An aromatic phenylalanine, set in a helical surface among small, nonpolar and charged residues, marks this site on a DUF892 family protein from Pseudomonadota.

Target sequence: MIEPKLDPEVIHTQVDLLAAAIHIDRYVIDAMDRLEEEFAEIHSLTMQTFKQLSRNKHDLNDKVTSSKVVPGEDVKCNLEKITQYNEQMEKVANSPKERLQRLCACCDRSFAFYGNIIKSTDDEATKLAAQGLASDALDRIGILRQALGNECGCDNLDS

Starting binder, an 89-residue minibinder: MSEEERKEKKEFILDLMIAVVRKERDEVPNADELLDKLNRYKERLKNDEDVTKKELEDLVKELMEAFPGNKKEKLEVMREYFKKLLKEE

This is the structural model for those sequences.
């Protein structure tokens, strides 16, 4: 099964981008909730790193609950395919390490997605939003990298 | 890698550095000075003046020195990404 990707070409407006970002953030929040439940089995996490992950989740949850953005149909279809794939992979891969690796991969792909928008968009408002979102994605990758060492980070951004 | 492709990658690197500094403006005391400097490098690229790999690496070091410790990990991720992006093959 080929893993579906976020398609920069379905993003036409700032609203499309924000809808995609909210959907990605929701997935990340849910994945972090599962990691918190399984913390005792992931002994590589330090208490400081765990506190940073929890703080990031809290900030993301506040951002998502305050947002009411509806994606366009192309964006909605793209996001639904990604959601279905992620849900199936959660059923197949049960280890905490595999869940953490998939969360890291999701964060890497979201950063690449926002980077592609920065490079391709003709709309200044969309470009500024993508720049902010790319910076947020780097924050998230940085937190997860502290949890895993170097296995999560940019090393996999283009592969 | 073509010269145009390399220029686009350098512009992206500068855009990303600007985004990171702008996001942390309140926690970086010299943020406005860094943004002015980064924009001057963007102007050089727009005017077909070369910006070297060394100059970009030095800019990342300036950001690393200016950012608070709890924000340095994202700069490390960014630095590693830039190294891969500019790697010649």
């Amino acid at each position: 099964m080929i893993e579906p990707k976020l398609d920069p070409e379905v993003i036409h407006t700032q609203v499309d981008l924000l809808a995609a970002a909210i959907h990605i953030d929701r997935y990340v929040i849910d994945a972090m909730d599962r990691l918190e439940e399984e913390f005792a089995e992931i002994h590589s996490l330090t208490m400081q790193t765990f506190k940073q992950l929890s703080r990031n989740k809290h900030d993301l949850n506040d951002k998502v609950t305050s947002s009411k953005v509806v994606p366009g149909e192309d964006v909605k279809c793209n996001l639904e395919k990604i959601t279905q794939y992620n849900e199936q992979m959660e059923k197949v891969a049960n280890s905490p390490k595999e869940r953490l690796q998939r969360l890291c991969a999701c964060c890497d792909r979201s950063f690449a997605f926002y980077g592609n928008i920065i490079k391709s968009t003709d709309d200044e408002a969309t470009k500024l939003a993508a720049q902010g979102l790319a910076s947020d994605a780097l924050d998230r990758i940085g937190i997860l990298r502290q949890a895993l060492g170097n296995e999560c980070g940019c090393d996999n951004l283009d592969s | 890698m073509s010269e145009e492709e390399r220029k686009e990658k350098k512009e992206f690197i500068l855009d990303l550095m600007i985004a990171v500094v702008r996001k942390e403006r309140d926690e970086v005391p010299n943020a406005d000075e860094l943004l002015d400097k980064l924009n001057r490098y963007k102007e050089r690229l727009k005017n077909d003046e070369d910006v070297t790999k060394k100059e970009l690496e030095d800019l990342v070091k300036e950001l690393m020195e200016a950012f608070p410790g709890n924000k340095k990990e994202k700069l490390e991720v960014m630095r590693e990404y830039f190294k891969k992006l500019l790697k010649e093959e």

That phenylalanine is the target's F111. The binder faces it and its neighbors with helices 1 and 4. Edits are always to the binder, while R55 and all residues numbered above 100 belong to the target. Every structure and verdict here comes from computation, not measurement.

## Candidate 1

Q: What does V60I/E80D do to the starting design?

A: It ranks better and becomes the running best. On helix 4, the shorter D80 keeps the salt bridge that E80 makes with target R145, and binder K74 gains packing against S135. Position 60, on helix 3, has no steady target contact either way. Neither edit can be credited alone.

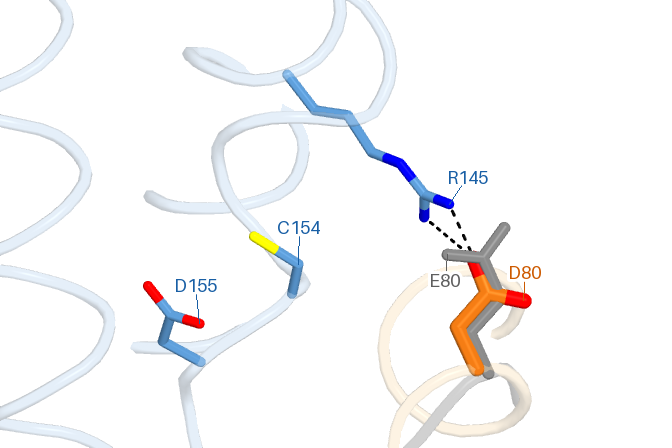
E80D near target R145, C154 and D155, with the old side chain gray, the new one orange and target residues blue. Only one of the repeated predictions is pictured each time, with dashes for its possible hydrogen bonds; a bond that most other predictions lack is treated as absent in the text.

## Candidate 2

Q: How does F12N/D15N, on helix 1, fare?

A: Predicted affinity is far lower. F12 lies against target G115 and K119, whereas the small, polar N12 only grazes G115 and N116. Neutral N15 still meets I118 but gives up the salt bridge to K127. The pose shifts and binder L16 leaves L138, suggesting that this end of the helix needs the ring, the charge or both.

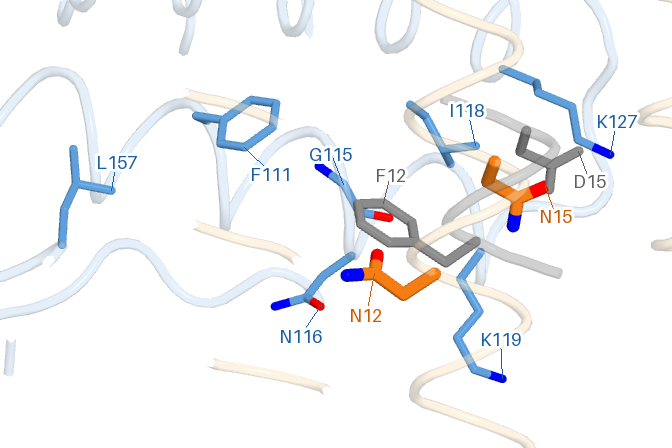
F12N/D15N near target G115, N116, I118, K119 and K127.

## Candidate 3

Q: What happens with R22E/E73W?

A: The pair is computed to be strongly unfavorable. On helix 1, R22 hydrogen-bonds to target Q131, while E22 finds no steady partner. On helix 4, W73 extends the packing from G142 to I143 and Q146, but that broader coverage does not rescue the design.

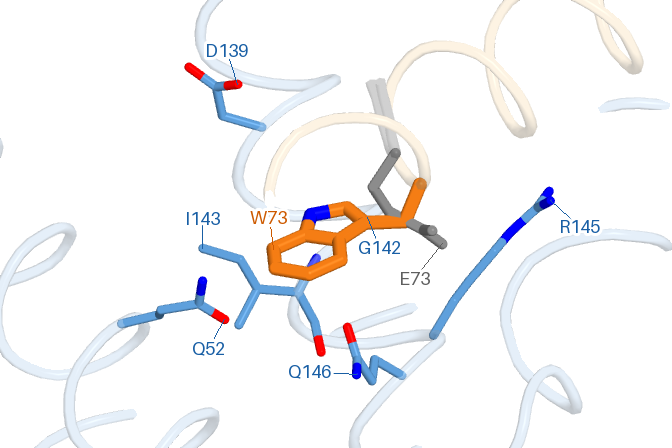
E73W beside target G142, I143 and Q146.

## Candidate 4

Q: Where does F12L/Y81F rank?

A: It ranks worse than the running best. L12 keeps target G115 but loses K119. On helix 4, F81 stays against F111 and trades L157 for A112. Binder L16 moves from L138 to G115, the D15 salt bridge to K127 breaks, and K74 no longer packs against S135. The scattered losses suggest a subtly reseated binder.

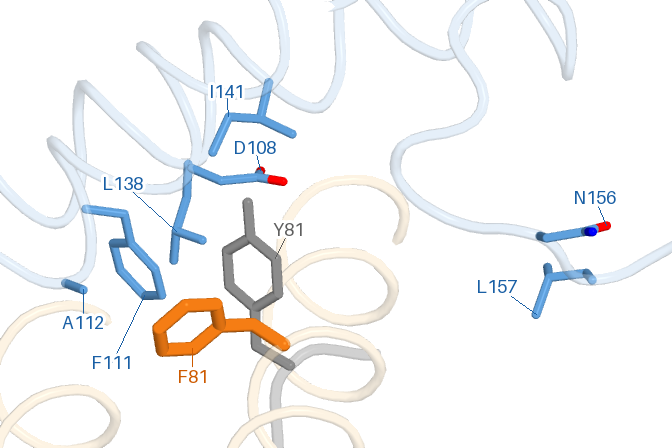
Y81F among target F111, A112, L138 and L157.

## Candidate 5

Q: What is the effect of V20I/E76K?

A: It is predicted to destabilize the complex. Before and after, position 20 on helix 1 only brushes target S135 and L138, and position 76 on helix 4 brushes R145. Lysine may be unwelcome near that arginine, but the visible losses lie elsewhere: binder K74, M78 and Y81 lose packing against S135, L138 and L157, respectively.

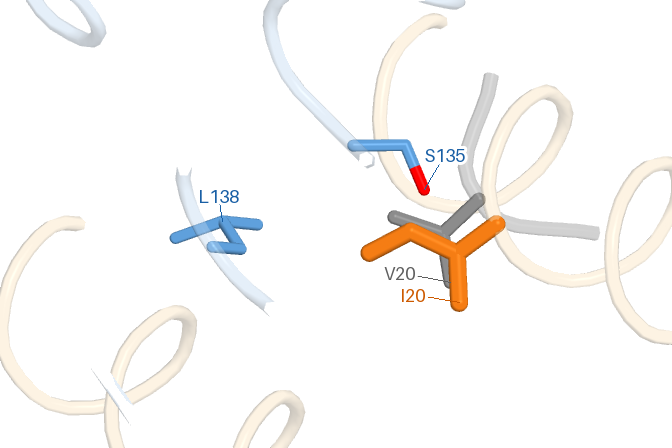
V20I next to target S135 and L138.

## Candidate 6

Q: How does the binder respond to L16G/R22K?

A: It ranks far worse, and no reliable binding arrangement emerges. In the running best, L16 covers target F111 and L138, and R22 hydrogen-bonds to Q131. Glycine removes a nonpolar side chain and can loosen helix 1, a plausible cause, although the shorter reach of lysine may also matter.

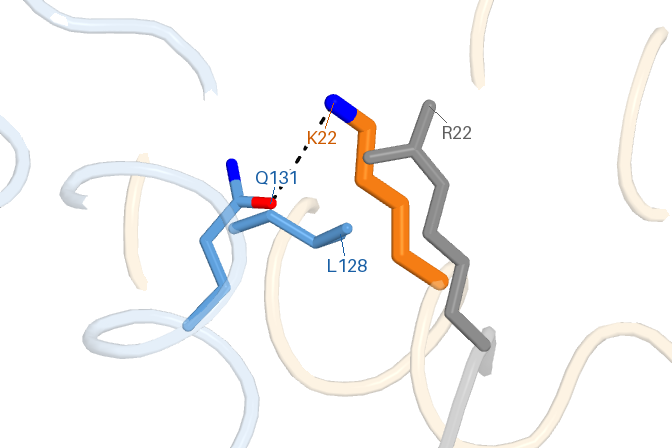
R22K near target L128 and Q131.

## Candidate 7

Q: What comes of F12W/K84Y?

A: Predicted affinity is lower. W12 keeps target G115 and K119, adds F111 and hydrogen-bonds to the G115 backbone. On helix 4, Y84 rests against L157 and D158 and hydrogen-bonds to the latter, replacing K84's bond to the C154 backbone and salt bridge with D155. With gains as well as losses, the contacts leave the drop unexplained.

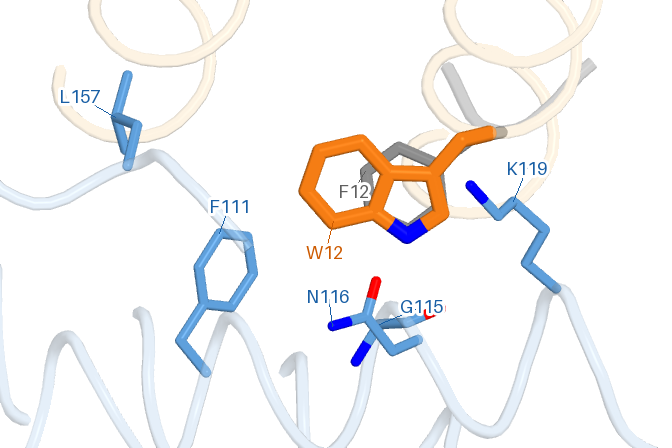
F12W near target F111, G115 and K119.

## Candidate 8

Q: What about A19P/M78Y?

A: This pair is predicted to destabilize the complex severely, leaving its geometry uncertain. Beforehand, A19 sits against target Q131 and M78 against L138. Proline cannot donate the backbone hydrogen bond that helix 1 needs, and a rigid tyrosine on helix 4 may not fit where flexible methionine does. Either could be responsible.

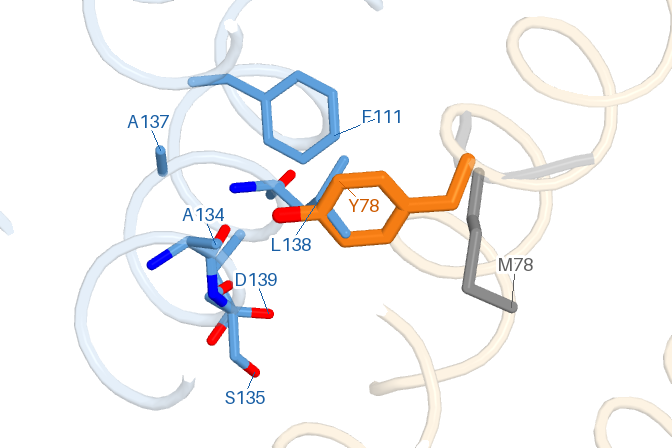
M78Y, laid onto the earlier design's pose, near target F111, S135 and L138.

## Candidate 9

Q: How does K23A/K74L compare with the running best?

A: It ranks far worse, and the binder cannot be placed with confidence. K23 on helix 1 forms a salt bridge with target D136, and K74 on helix 4 forms one with D139. K74 also hydrogen-bonds to S135 and lies along L138. Alanine and leucine offer neither charge nor side-chain hydrogen bonds, probably leaving this acidic patch unsatisfied.

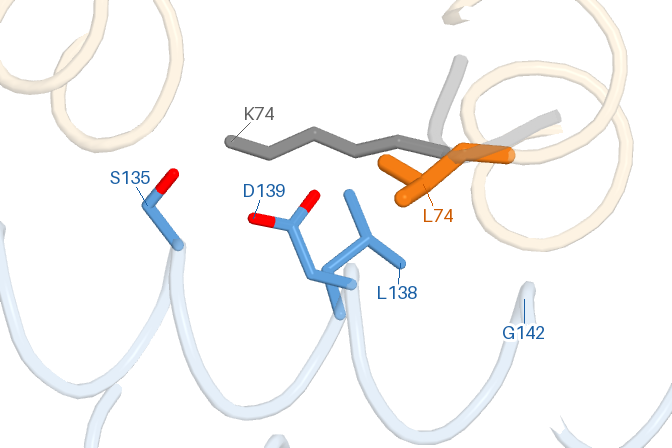
K74L near target S135, L138 and D139.

## Candidate 10

Q: What follows from K74R/Y81R?

A: The result is computed to be highly unfavorable, with no dependable pose. R74 retains the charge, but its broader tip may not reproduce lysine's fit among target S135, L138 and D139. R81 puts a charge where an aromatic ring meets F111 and L157, which seems a poor match for nonpolar partners.

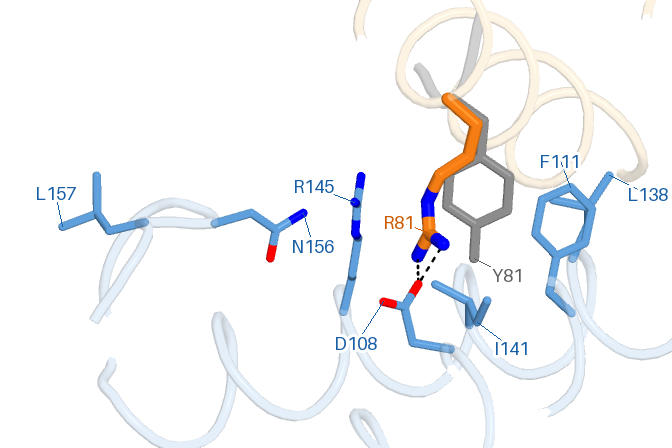
Y81R near target F111, L138, I141 and L157.

## Candidate 11

Q: And D80S/Y81F?

A: Predicted affinity is much lower, and the docking is uncertain. Serine cannot replace D80's salt bridge with target R145, while F81 keeps the ring that meets F111 and L157 and drops only a hydroxyl. The lost charge is the likelier cause on chemical grounds, though it is not tested alone.

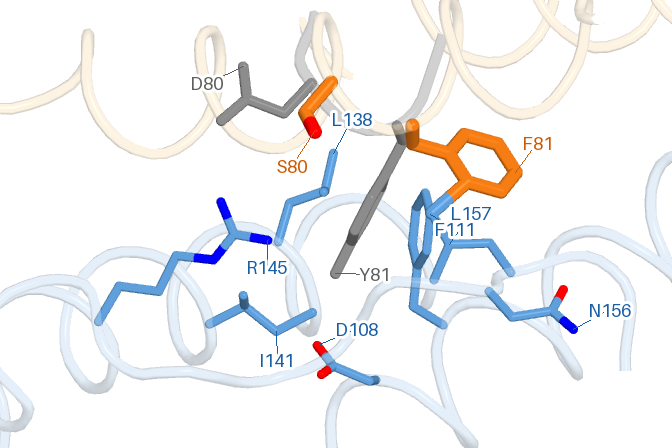
D80S/Y81F near target F111, R145 and L157.

## Candidate 12

Q: What does F12L/K23Y bring?

A: It ranks far worse. L12 still touches target G115 and K119. Y23 lies against G132 and S135, but offers D136 a neutral hydrogen bond in place of a salt bridge. Binder Y81 trades L157 for A112. As in candidate 4, the D15–K127 and L16–L138 contacts vanish, hinting that leucine at 12 seats helix 1 differently.

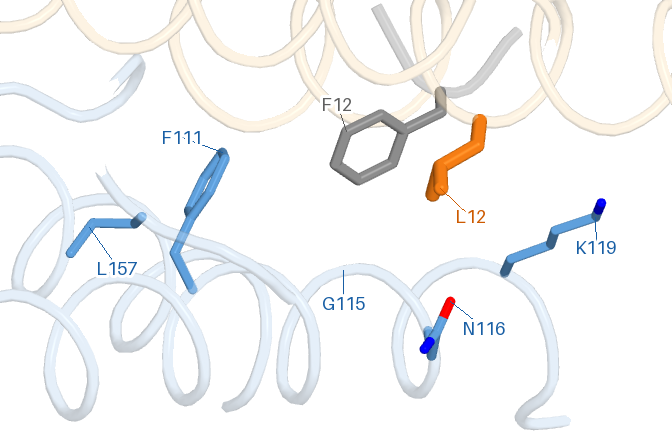
F12L near target F111, G115 and K119.

## Candidate 13

Q: How does K23R/Y81F turn out?

A: It is predicted to stabilize the complex, and both edits join the running best. R23 keeps the salt bridge with target D136, packs against G132 and hydrogen-bonds to its backbone. It also rests against target R55 despite their like charges. F81 holds F111 and L157, while binder R22 loses its bond to Q131. Arginine's reach may explain the gain, but Y81F could contribute, its earlier poor outcomes having come with other partners.

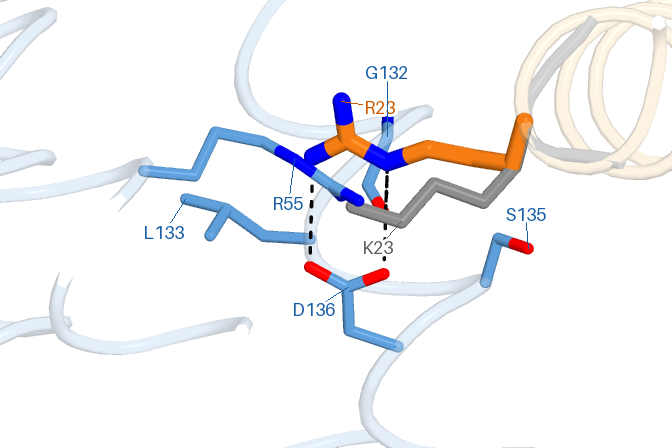
K23R, with the old binder laid onto the new pose, near target R55, G132 and D136.

## Candidate 14

Q: What is the verdict on R23N/E73N?

A: The pair is computed to be very unfavorable. N23 touches and hydrogen-bonds to target S135 but loses R55, G132 and the D136 salt bridge. N73 exchanges packing against G142 and Q146 for a hydrogen bond to Q146, and binder K74 loses its S135 packing. Short, neutral amides apparently cannot replace the longer side chains.

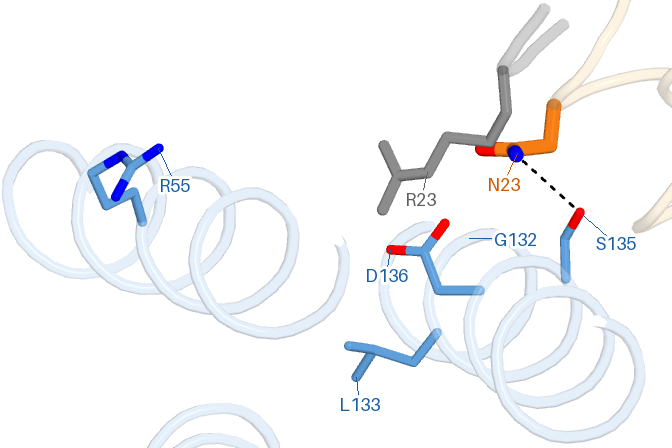
R23N near target R55, G132, S135 and D136.

## Candidate 15

Q: What changes with A19G/K84N?

A: Predicted affinity is higher, so this becomes the running best. A19 presses against target Q131, whereas G19 only skims Q131 and S135. Position 84 is by now peripheral with either side chain. Binder D15 gains packing against I118 and a backbone hydrogen bond with Q131, while L16 loses L138. Removing a methyl group may let helix 1 settle closer, though N84 may share the credit.

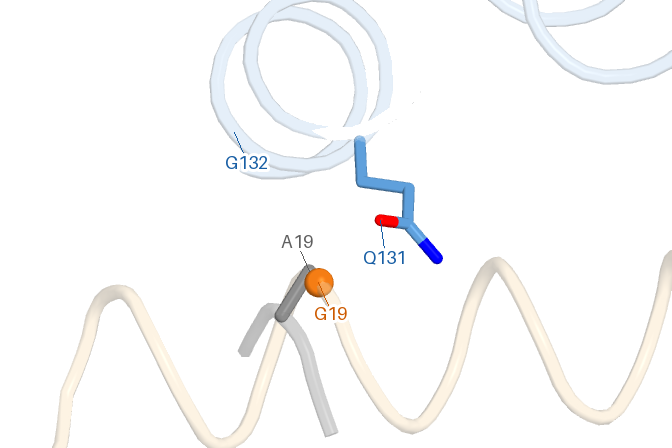
A19G beside target Q131 and G132.

## Candidate 16

Q: How does V20I/E73G perform?

A: It ranks worse. I20 adds target L138 to valine's contact with S135, but G73 abandons G142 and Q146 and may loosen helix 4. Binder D15 loses a hydrogen bond to Q131, and R23 parts from target R55. Both candidates carrying V20I rank worse, though each has another edit.

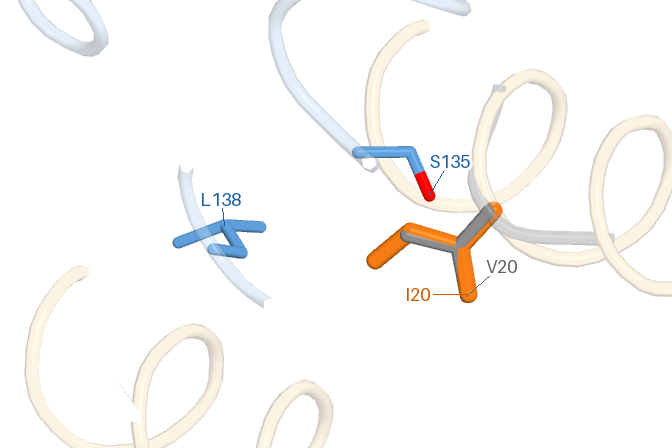
V20I against target S135 and L138.

## Candidate 17

Q: What does F12R/L16S do?

A: It is predicted to destabilize the complex greatly, and no convincing pose remains. In the running best, F12 covers target G115, I118 and K119, and L16 meets F111. The edits make both positions polar and bring a positive charge toward K119, probably dismantling the nonpolar anchor of helix 1.

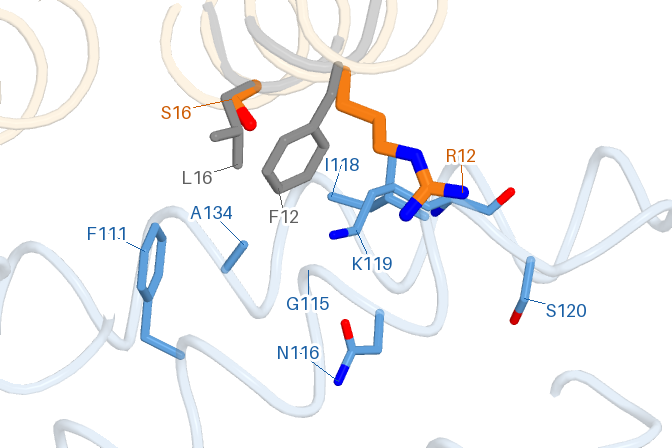
F12R/L16S, laid onto the earlier design's pose, near target F111, G115, I118 and K119.

## What this target wants

The overall best is candidate 15, which carries A19G/K23R/V60I/E80D/Y81F/K84N. It ranks far better than the start, and its predicted interface is confident.

Final binder: MSEEERKEKKEFILDLMIGVVRRERDEVPNADELLDKLNRYKERLKNDEDVTKKELEDLIKELMEAFPGNKKEKLEVMRDFFKNLLKEE

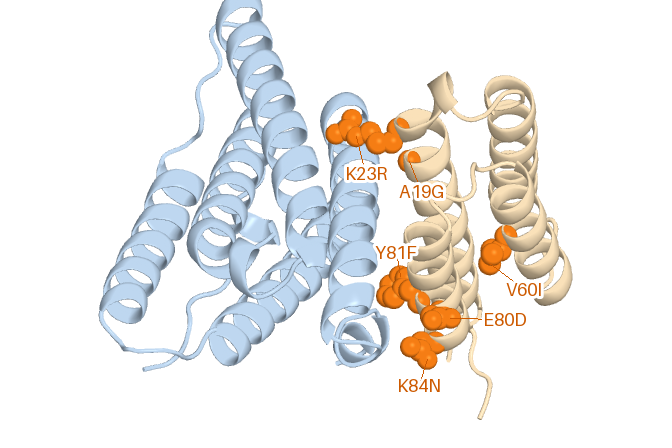
The final complex, with the target pale blue, the binder pale orange and side chains that differ from the start as orange spheres.

Since the edits come in pairs, preferences at single positions are inferences. The predictions favor a nonpolar core, with binder F12 over target G115, I118 and K119, L16 and F81 against F111, and V77 and M78 against L138. They favor matched charges around it: binder D15 with target K127, R23 with D136, K74 with D139, and D80 with R145. Position 19 appears to suit a tiny residue beside Q131, and position 73 a glutamate lying along G142 and Q146.

The predictions disfavor polar or charged replacements at 12, 16 and 81, neutral ones at 15, 23, 74 and 80, and proline in helix 1. Extra bulk is no guarantee either, as designs with tryptophan at 12 or 73 touch more of the target yet rank worse.